User: Here are the target, a DUF6973 domain-containing protein from Bacillus, and a 93-residue minibinder.

Target: MNMAKAYYPSSTHNGKGDAFRHSYWNALMCKSIGCSNAKIVADNHERYNPGPQKEHDMDYYNNQKGRDMYQWRVHNGWSVSPQAMADNLRQDIRNGLLKYISYQYDSNGSLWWTNQ

Starting design: MESLRRRLAERFGEKAAVIVLAYFYDALVEDGGSPEETVEQAVDSVRAVNGVDDEDVVEELKAAALEVYDEIRGETDDDEDERDLALRLLDED

A model of the two together, with the target as the first chain:
Amino acid sequence: MNMAKAYYPSSTHNGKGDAFRHSYWNALMCKSIGCSNAKIVADNHERYNPGPQKEHDMDYYNNQKGRDMYQWRVHNGWSVSPQAMADNLRQDIRNGLLKYISYQYDSNGSLWWTNQ
Amino acid sequence: MESLRRRLAERFGEKAAVIVLAYFYDALVEDGGSPEETVEQAVDSVRAVNGVDDEDVVEELKAAALEVYDEIRGETDDDEDERDLALRLLDED
Repeated sequence: MNMAKAYYPSSTHNGKGDAFRHSYWNALMCKSIGCSNAKIVADNHERYNPGPQKEHDMDYYNNQKGRDMYQWRVHNGWSVSPQAMADNLRQDIRNGLLKYISYQYDSNGSLWWTNQ
Repeated sequence: MESLRRRLAERFGEKAAVIVLAYFYDALVEDGGSPEETVEQAVDSVRAVNGVDDEDVVEELKAAALEVYDEIRGETDDDEDERDLALRLLDED
């Protein structure tokens, strides 16, 4: 099941669904290959992906938040199942702990916290 | 039948399989470049993580990754379904 689509069906590119996808992608990589390797992969991906710096800033931030969430759950002895991590990230987004780009007041877009 | 992830992992290791699938998911989400470019970038990341320097192994991995990419696309009829499949394969385990 595509959890981002299920949770954020109307989100556009650079929106809250995108914040979920990037953070969840990193959390899954942490679980599978370790967060050190996940960071290498995610950072290399950003290097190959041309685009505005604010989009890179957003992606670097959300990628790290996904890895941080995974590590925090491990530290506390909590489940790292895909569903548990997805639920945590939904809460993080609801609480404004990730970033997205809004075009509401700036046609070029600006960075916003996910609770705004 | 073995999953596409399992097939890559048995030949090239779990890390290589995960990295390739992570790149496919992202390429489909970001409306990325060609399959060949995506595979080149994925393999560069595998080399960075695993230290793979044998060019014959690198070329084998590229060919296998392209086959997996084609199979992901052959199992779906649109970009969202391809993204769902790639993400589910990354989510396996």

How does the binder sit?

Model: It lies against a mostly helical surface. Binder helix 2 covers target W25, M29, V41 and H45, helix 3 meets N37, I40, N44 and Y48, and helix 5 reaches L28 and P82. All structures and outcomes here come from a prediction model, and real binding may differ. Each candidate is compared with the reference, the best design so far.

User: Binder Y25 rests on target R21 and W25, and D91 on target L28 and P82. What do Y25A and D91F do?

Model: Predicted affinity is higher, making this the reference. A25 has no steady contact, while F91 lies against target Y24, L28 and P82. A ring probably suits that greasy patch better than a carboxylate, though either mutation could be responsible.

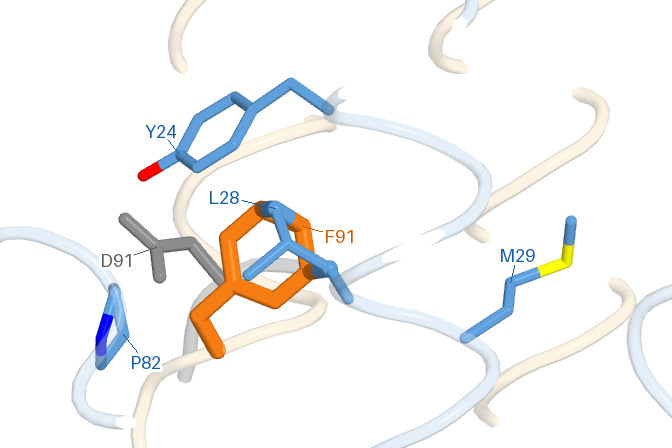
D91F beside target Y24, L28, M29 and P82, with the old side chain gray, the new one orange and the target's residues blue. Each close-up shows one of several predicted models, with close polar atoms joined by dashes; only those that persist from model to model count as bonds in the text.

User: What about V29L and V49L? V29 touches target R21, and V49 sits on target N37 and I40.

Model: The candidate is predicted to bind far worse, with no reliable placement on the target. Leucine may be too long for one of these sites.

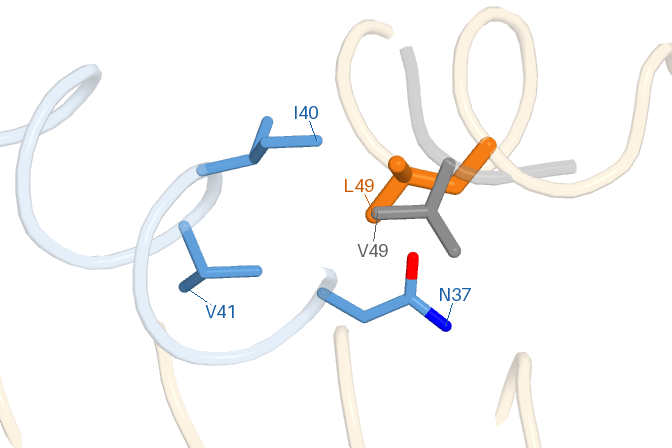
V49L with target N37, I40 and V41.

User: A22 contacts target W25 and M29, and D44 hydrogen-bonds to target Y48. How do A22F and D44Q fare?

Model: They come out level in the prediction, so the reference stays. F22 extends to target V41 and H45, while Q44 only grazes Y48. Extra packing may offset the lost hydrogen bond.

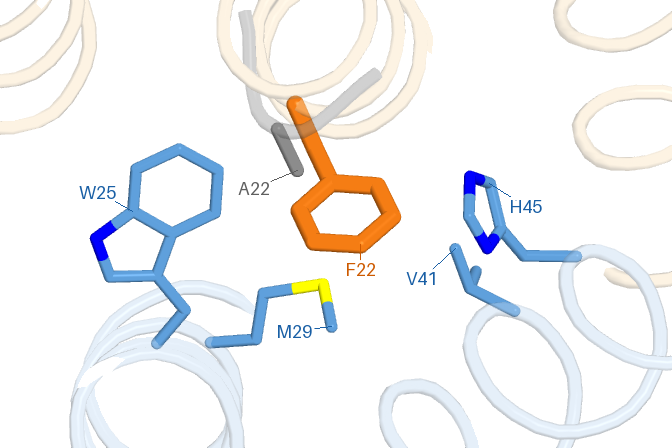
A22F with target W25, M29, V41 and H45.

User: And A48V, L87Y and D93N? A48 brushes target I40 and N44, L87 has no steady partner, and D93 skims target K31.

Model: Predicted affinity is about the same, and none is kept. Y87 reaches target Y24 and L28, V48 hardly meets I40, and N93 has no lasting contact. The added ring brings no evident net benefit.

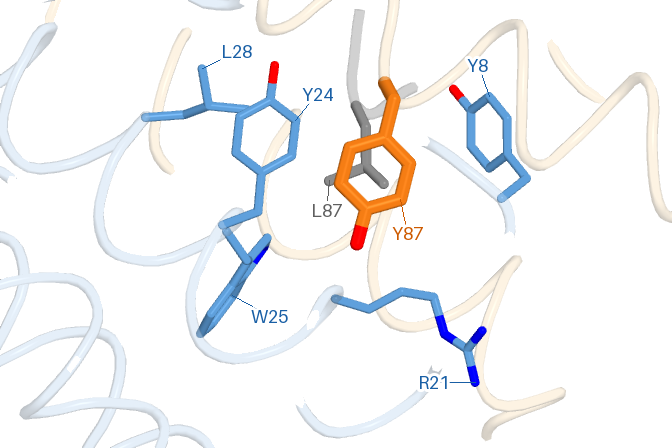
L87Y near target R21, Y24, W25 and L28.

User: I19 lies on target I33 and V41, D26 hydrogen-bonds to target H45, and R88 has no steady contact. What follows from I19L, D26Y and R88M?

Model: The candidate underperforms badly in silico, and the model cannot place it confidently. A tyrosine might crowd the area around target H45, but the three mutations cannot be separated.

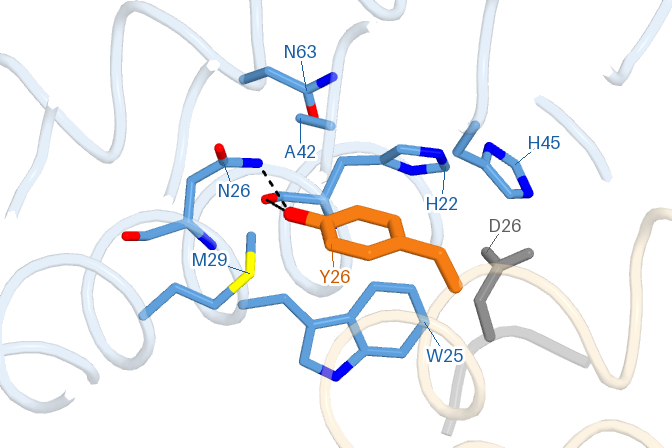
D26Y among target H22, W25, M29 and H45.

User: How about D44N and V49A, changing the residues against target Y48 and target N37 and I40?

Model: This pair is predicted to bind worse. N44 still touches target Y48 but lacks the hydrogen bond, and A49 scarcely reaches its partners. Binder helix 2 also loses contacts, suggesting a looser fit overall.

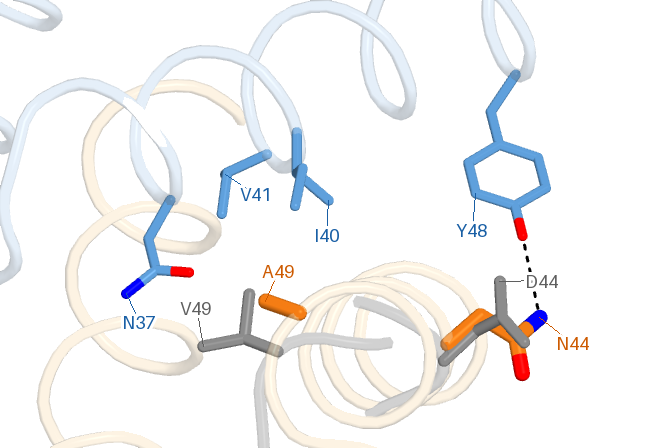
V49A and D44N with target N37, I40, V41 and Y48.

User: Q41 and D44 both lean on target Y48. What happens with Q41L and D44Y?

Model: Predicted affinity is lower. Both new residues touch Y48, and Y44 adds target N44, but the hydrogen bond to Y48 disappears. Greater hydrophobicity apparently does not make up for the polar pair.

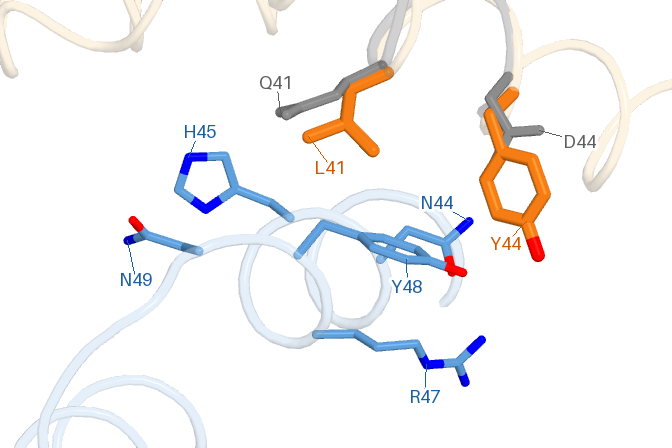
D44Y and Q41L near target N44, H45 and Y48.

User: Y23 contacts target V41, H45 and Y48 and hydrogen-bonds to the H45 backbone. S45 lightly touches target V41, N44 and Y48. What of Y23L with S45A?

Model: They come out behind in the prediction. L23 meets target W25, V41 and H45 but loses Y48 and the hydrogen bond, while A45 remains marginal. Both mutations remove a hydroxyl, which may matter beside these polar residues.

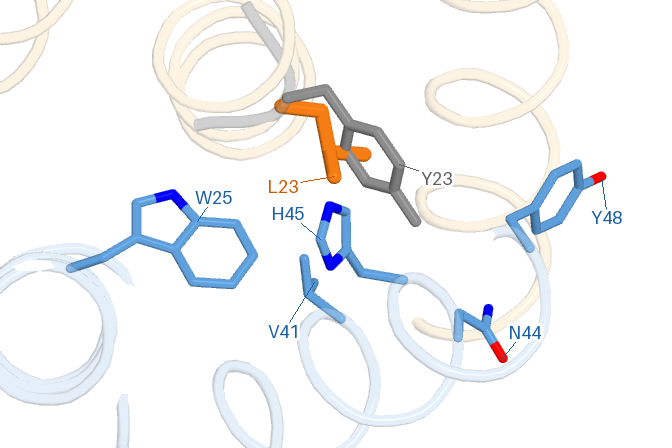
Y23L with target W25, V41, H45 and Y48.

User: E30 is near the like-charged target D18. What if E30D joins Q41H and S45A, over by target Y48?

Model: The candidate underperforms in silico. D30 just brushes target H13, H41 keeps Y48, and A45 grazes N44. These contacts do not explain the drop, though S45A recurs from the previous candidate.

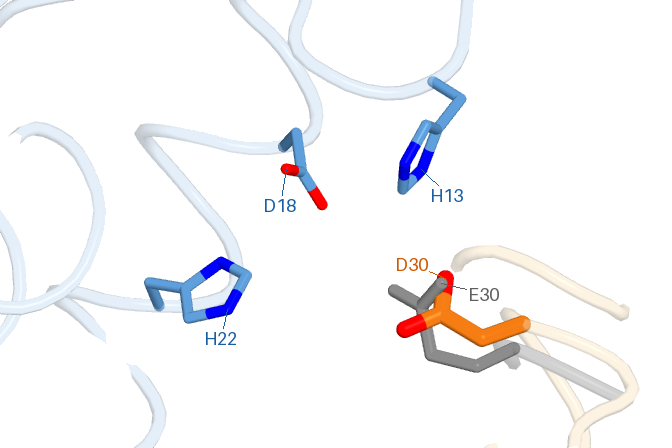
E30D near target H13, D18 and H22.

User: K15 rests on target I33, and V49 on target N37 and I40. How does K15R with V49A do?

Model: It is predicted to bind worse. R15 makes only glancing contact, A49 keeps N37 but loses I40, and helix 2 again sheds contacts. Both candidates with V49A loosen this way, so the valine may help seat the binder.

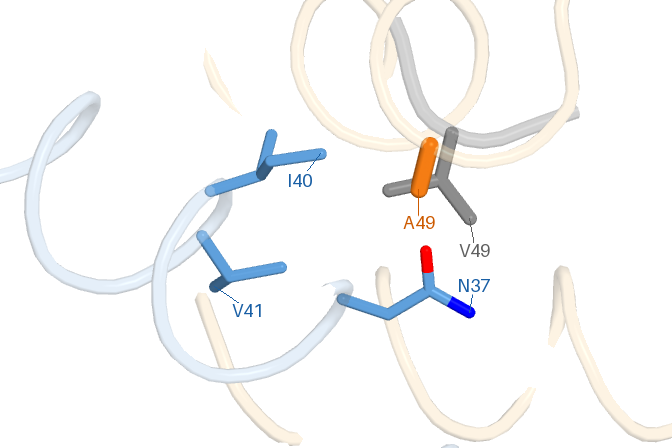
V49A with target N37, I40 and V41.

User: What about V49M, D84S and L90K? Besides the valine, these replace a hydrogen bond to the target M1 backbone and a faint contact with target S32.

Model: Predicted affinity is far lower, and no dependable pose emerges. As with leucine, a longer side chain at binder position 49 may not fit, although the accompanying mutations could contribute.

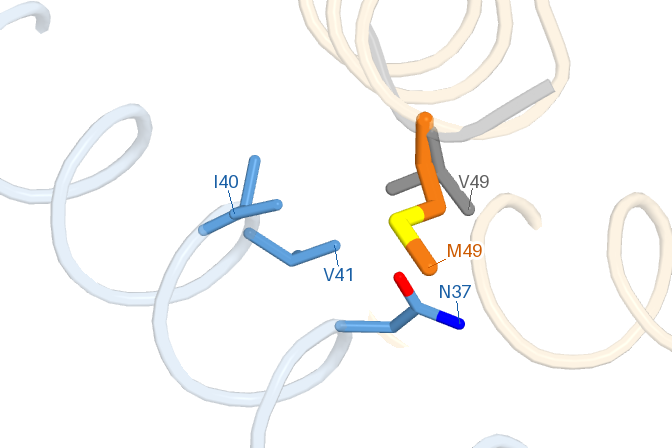
V49M, laid onto the reference pose, with target N37, I40 and V41.

User: D26 and D84 hydrogen-bond to target H45 and M1, respectively. What do D26N and D84T change?

Model: In silico the candidate ties with the reference, which stays. N26 moves against target W25, and T84 touches target M1 and N2. Neither original hydrogen bond seems essential.

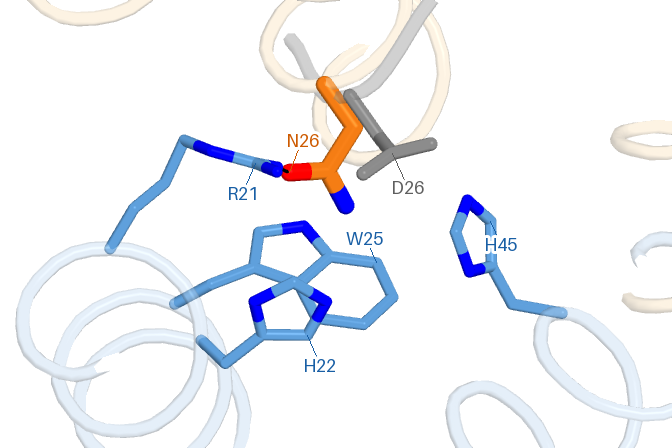
D26N with target R21, H22, W25 and H45.

User: And A22I with Q41Y? A22 touches target M29 and W25, its backbone hydrogen-bonding to the latter, and Q41 touches target Y48.

Model: This comes out far behind in the prediction. I22 retains only M29, while Y41 stays on Y48. Since phenylalanine was tolerated at position 22, size alone is an unlikely cause. Isoleucine's branching near the backbone may interfere, or Y41 may be at fault.

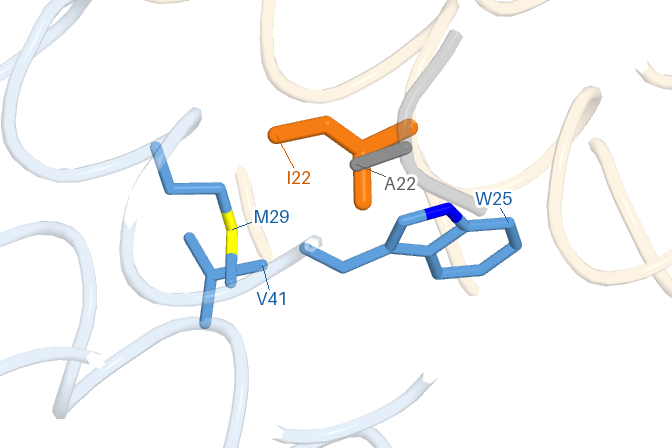
A22I with target W25, M29 and V41.

User: A48 only brushes target I40 and N44, and A86 has no steady partner. How do A48L and A86F fare?

Model: The candidate outperforms the reference in silico and replaces it. The pose shifts, with L48 settling on target I40 and N44, and F86 on target W25 and L28. Both plausibly fill space that alanine left empty, so neither gets sole credit.

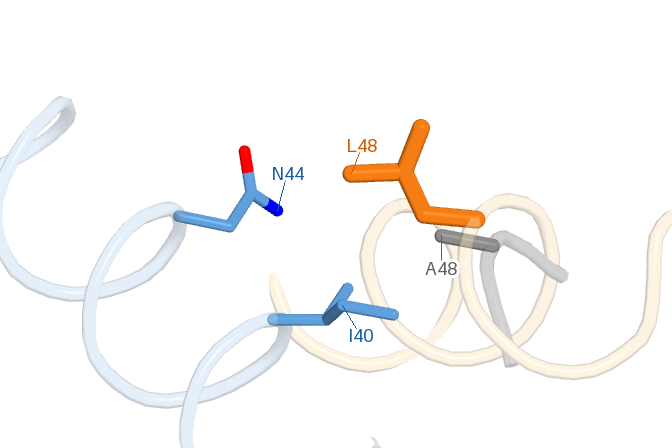
A48L with target I40 and N44.

User: D26 hydrogen-bonds to target H45, loop residue D31 has no steady contact, and E82 forms a salt bridge with target R21. What about D26Q, D31G and E82P?

Model: The trio is predicted to bind better and is carried forward. Q26 lies on target W25 and H45, binder P82 rests against R21, and G31 stays clear. Binder E30 gains hydrogen bonds to target H22 and H45, while Y23 loses its bond to H45. Removing nearby acidic groups may help E30 settle, but no mutation is isolated.

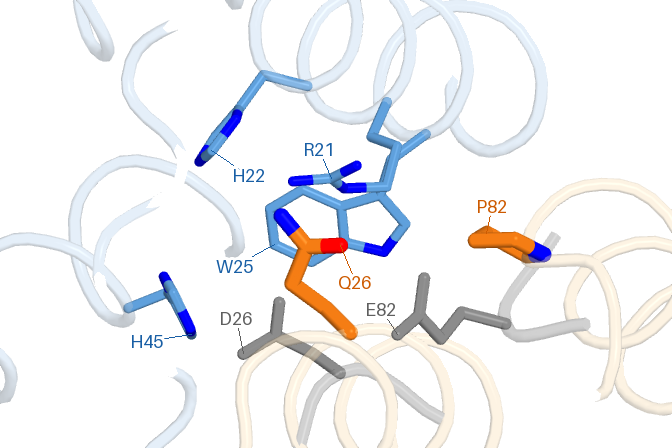
D26Q and E82P with target R21, H22, W25 and H45.

User: I19 now touches target V41, and L87 touches target L28 and P82. What do I19V and L87I do?

Model: Predicted affinity is essentially unchanged, so the reference stands. Both keep their partners, as might be expected of such similar side chains.

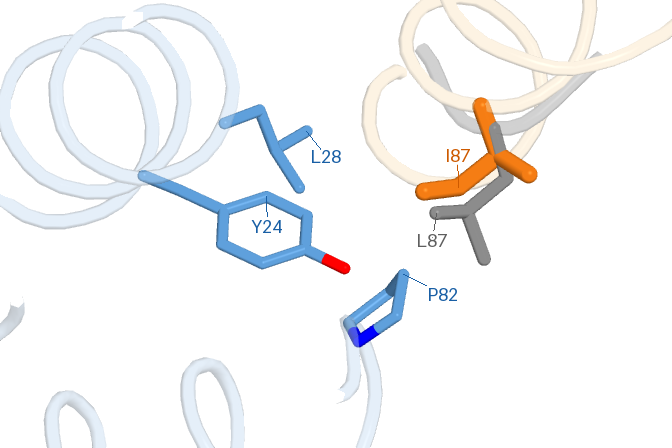
L87I with target Y24, L28 and P82.

User: Which design is best overall?

Model: The one carrying Y25A, D26Q, D31G, A48L, E82P, A86F and D91F. It is predicted to bind far better than the start, with a confidently modelled interface.

Final design: MESLRRRLAERFGEKAAVIVLAYFAQALVEGGGSPEETVEQAVDSVRLVNGVDDEDVVEELKAAALEVYDEIRGETDDDEDPRDLFLRLLFED

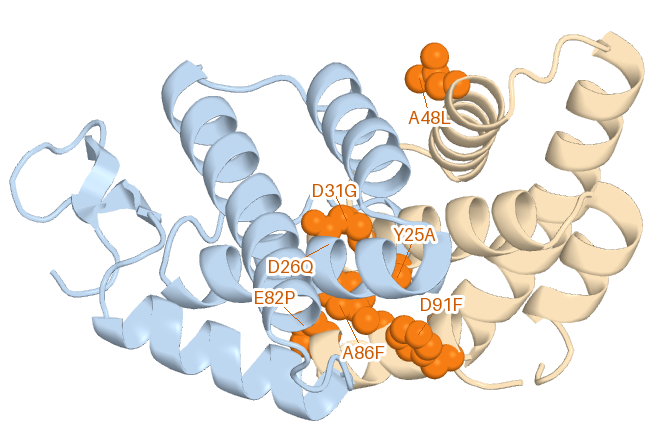
The whole final complex, with the target pale blue, the binder pale orange and side chains that differ from the start as orange spheres.

User: What does this target want from a binder?

Model: The predictions favor hydrophobic cover over target W25, L28 and P82, supplied by binder F86, L87, L90 and F91. Against target N37 and I40, they favor valine at binder position 49, with leucine at 48 beside it. Binder A22 keeps a backbone hydrogen bond to target W25, and Y23 lies on target H45.

Elsewhere they favor polar side chains: binder Q26 and E30 at the target's histidines, and Q41, D44 and S45 around target N44 and Y48.

They argue against shrinking or lengthening binder V49, replacing Q41, removing the hydroxyls of Y23 and S45, or placing isoleucine at 22 or tyrosine at 26. Because mutations always came in groups, each of these preferences remains an inference.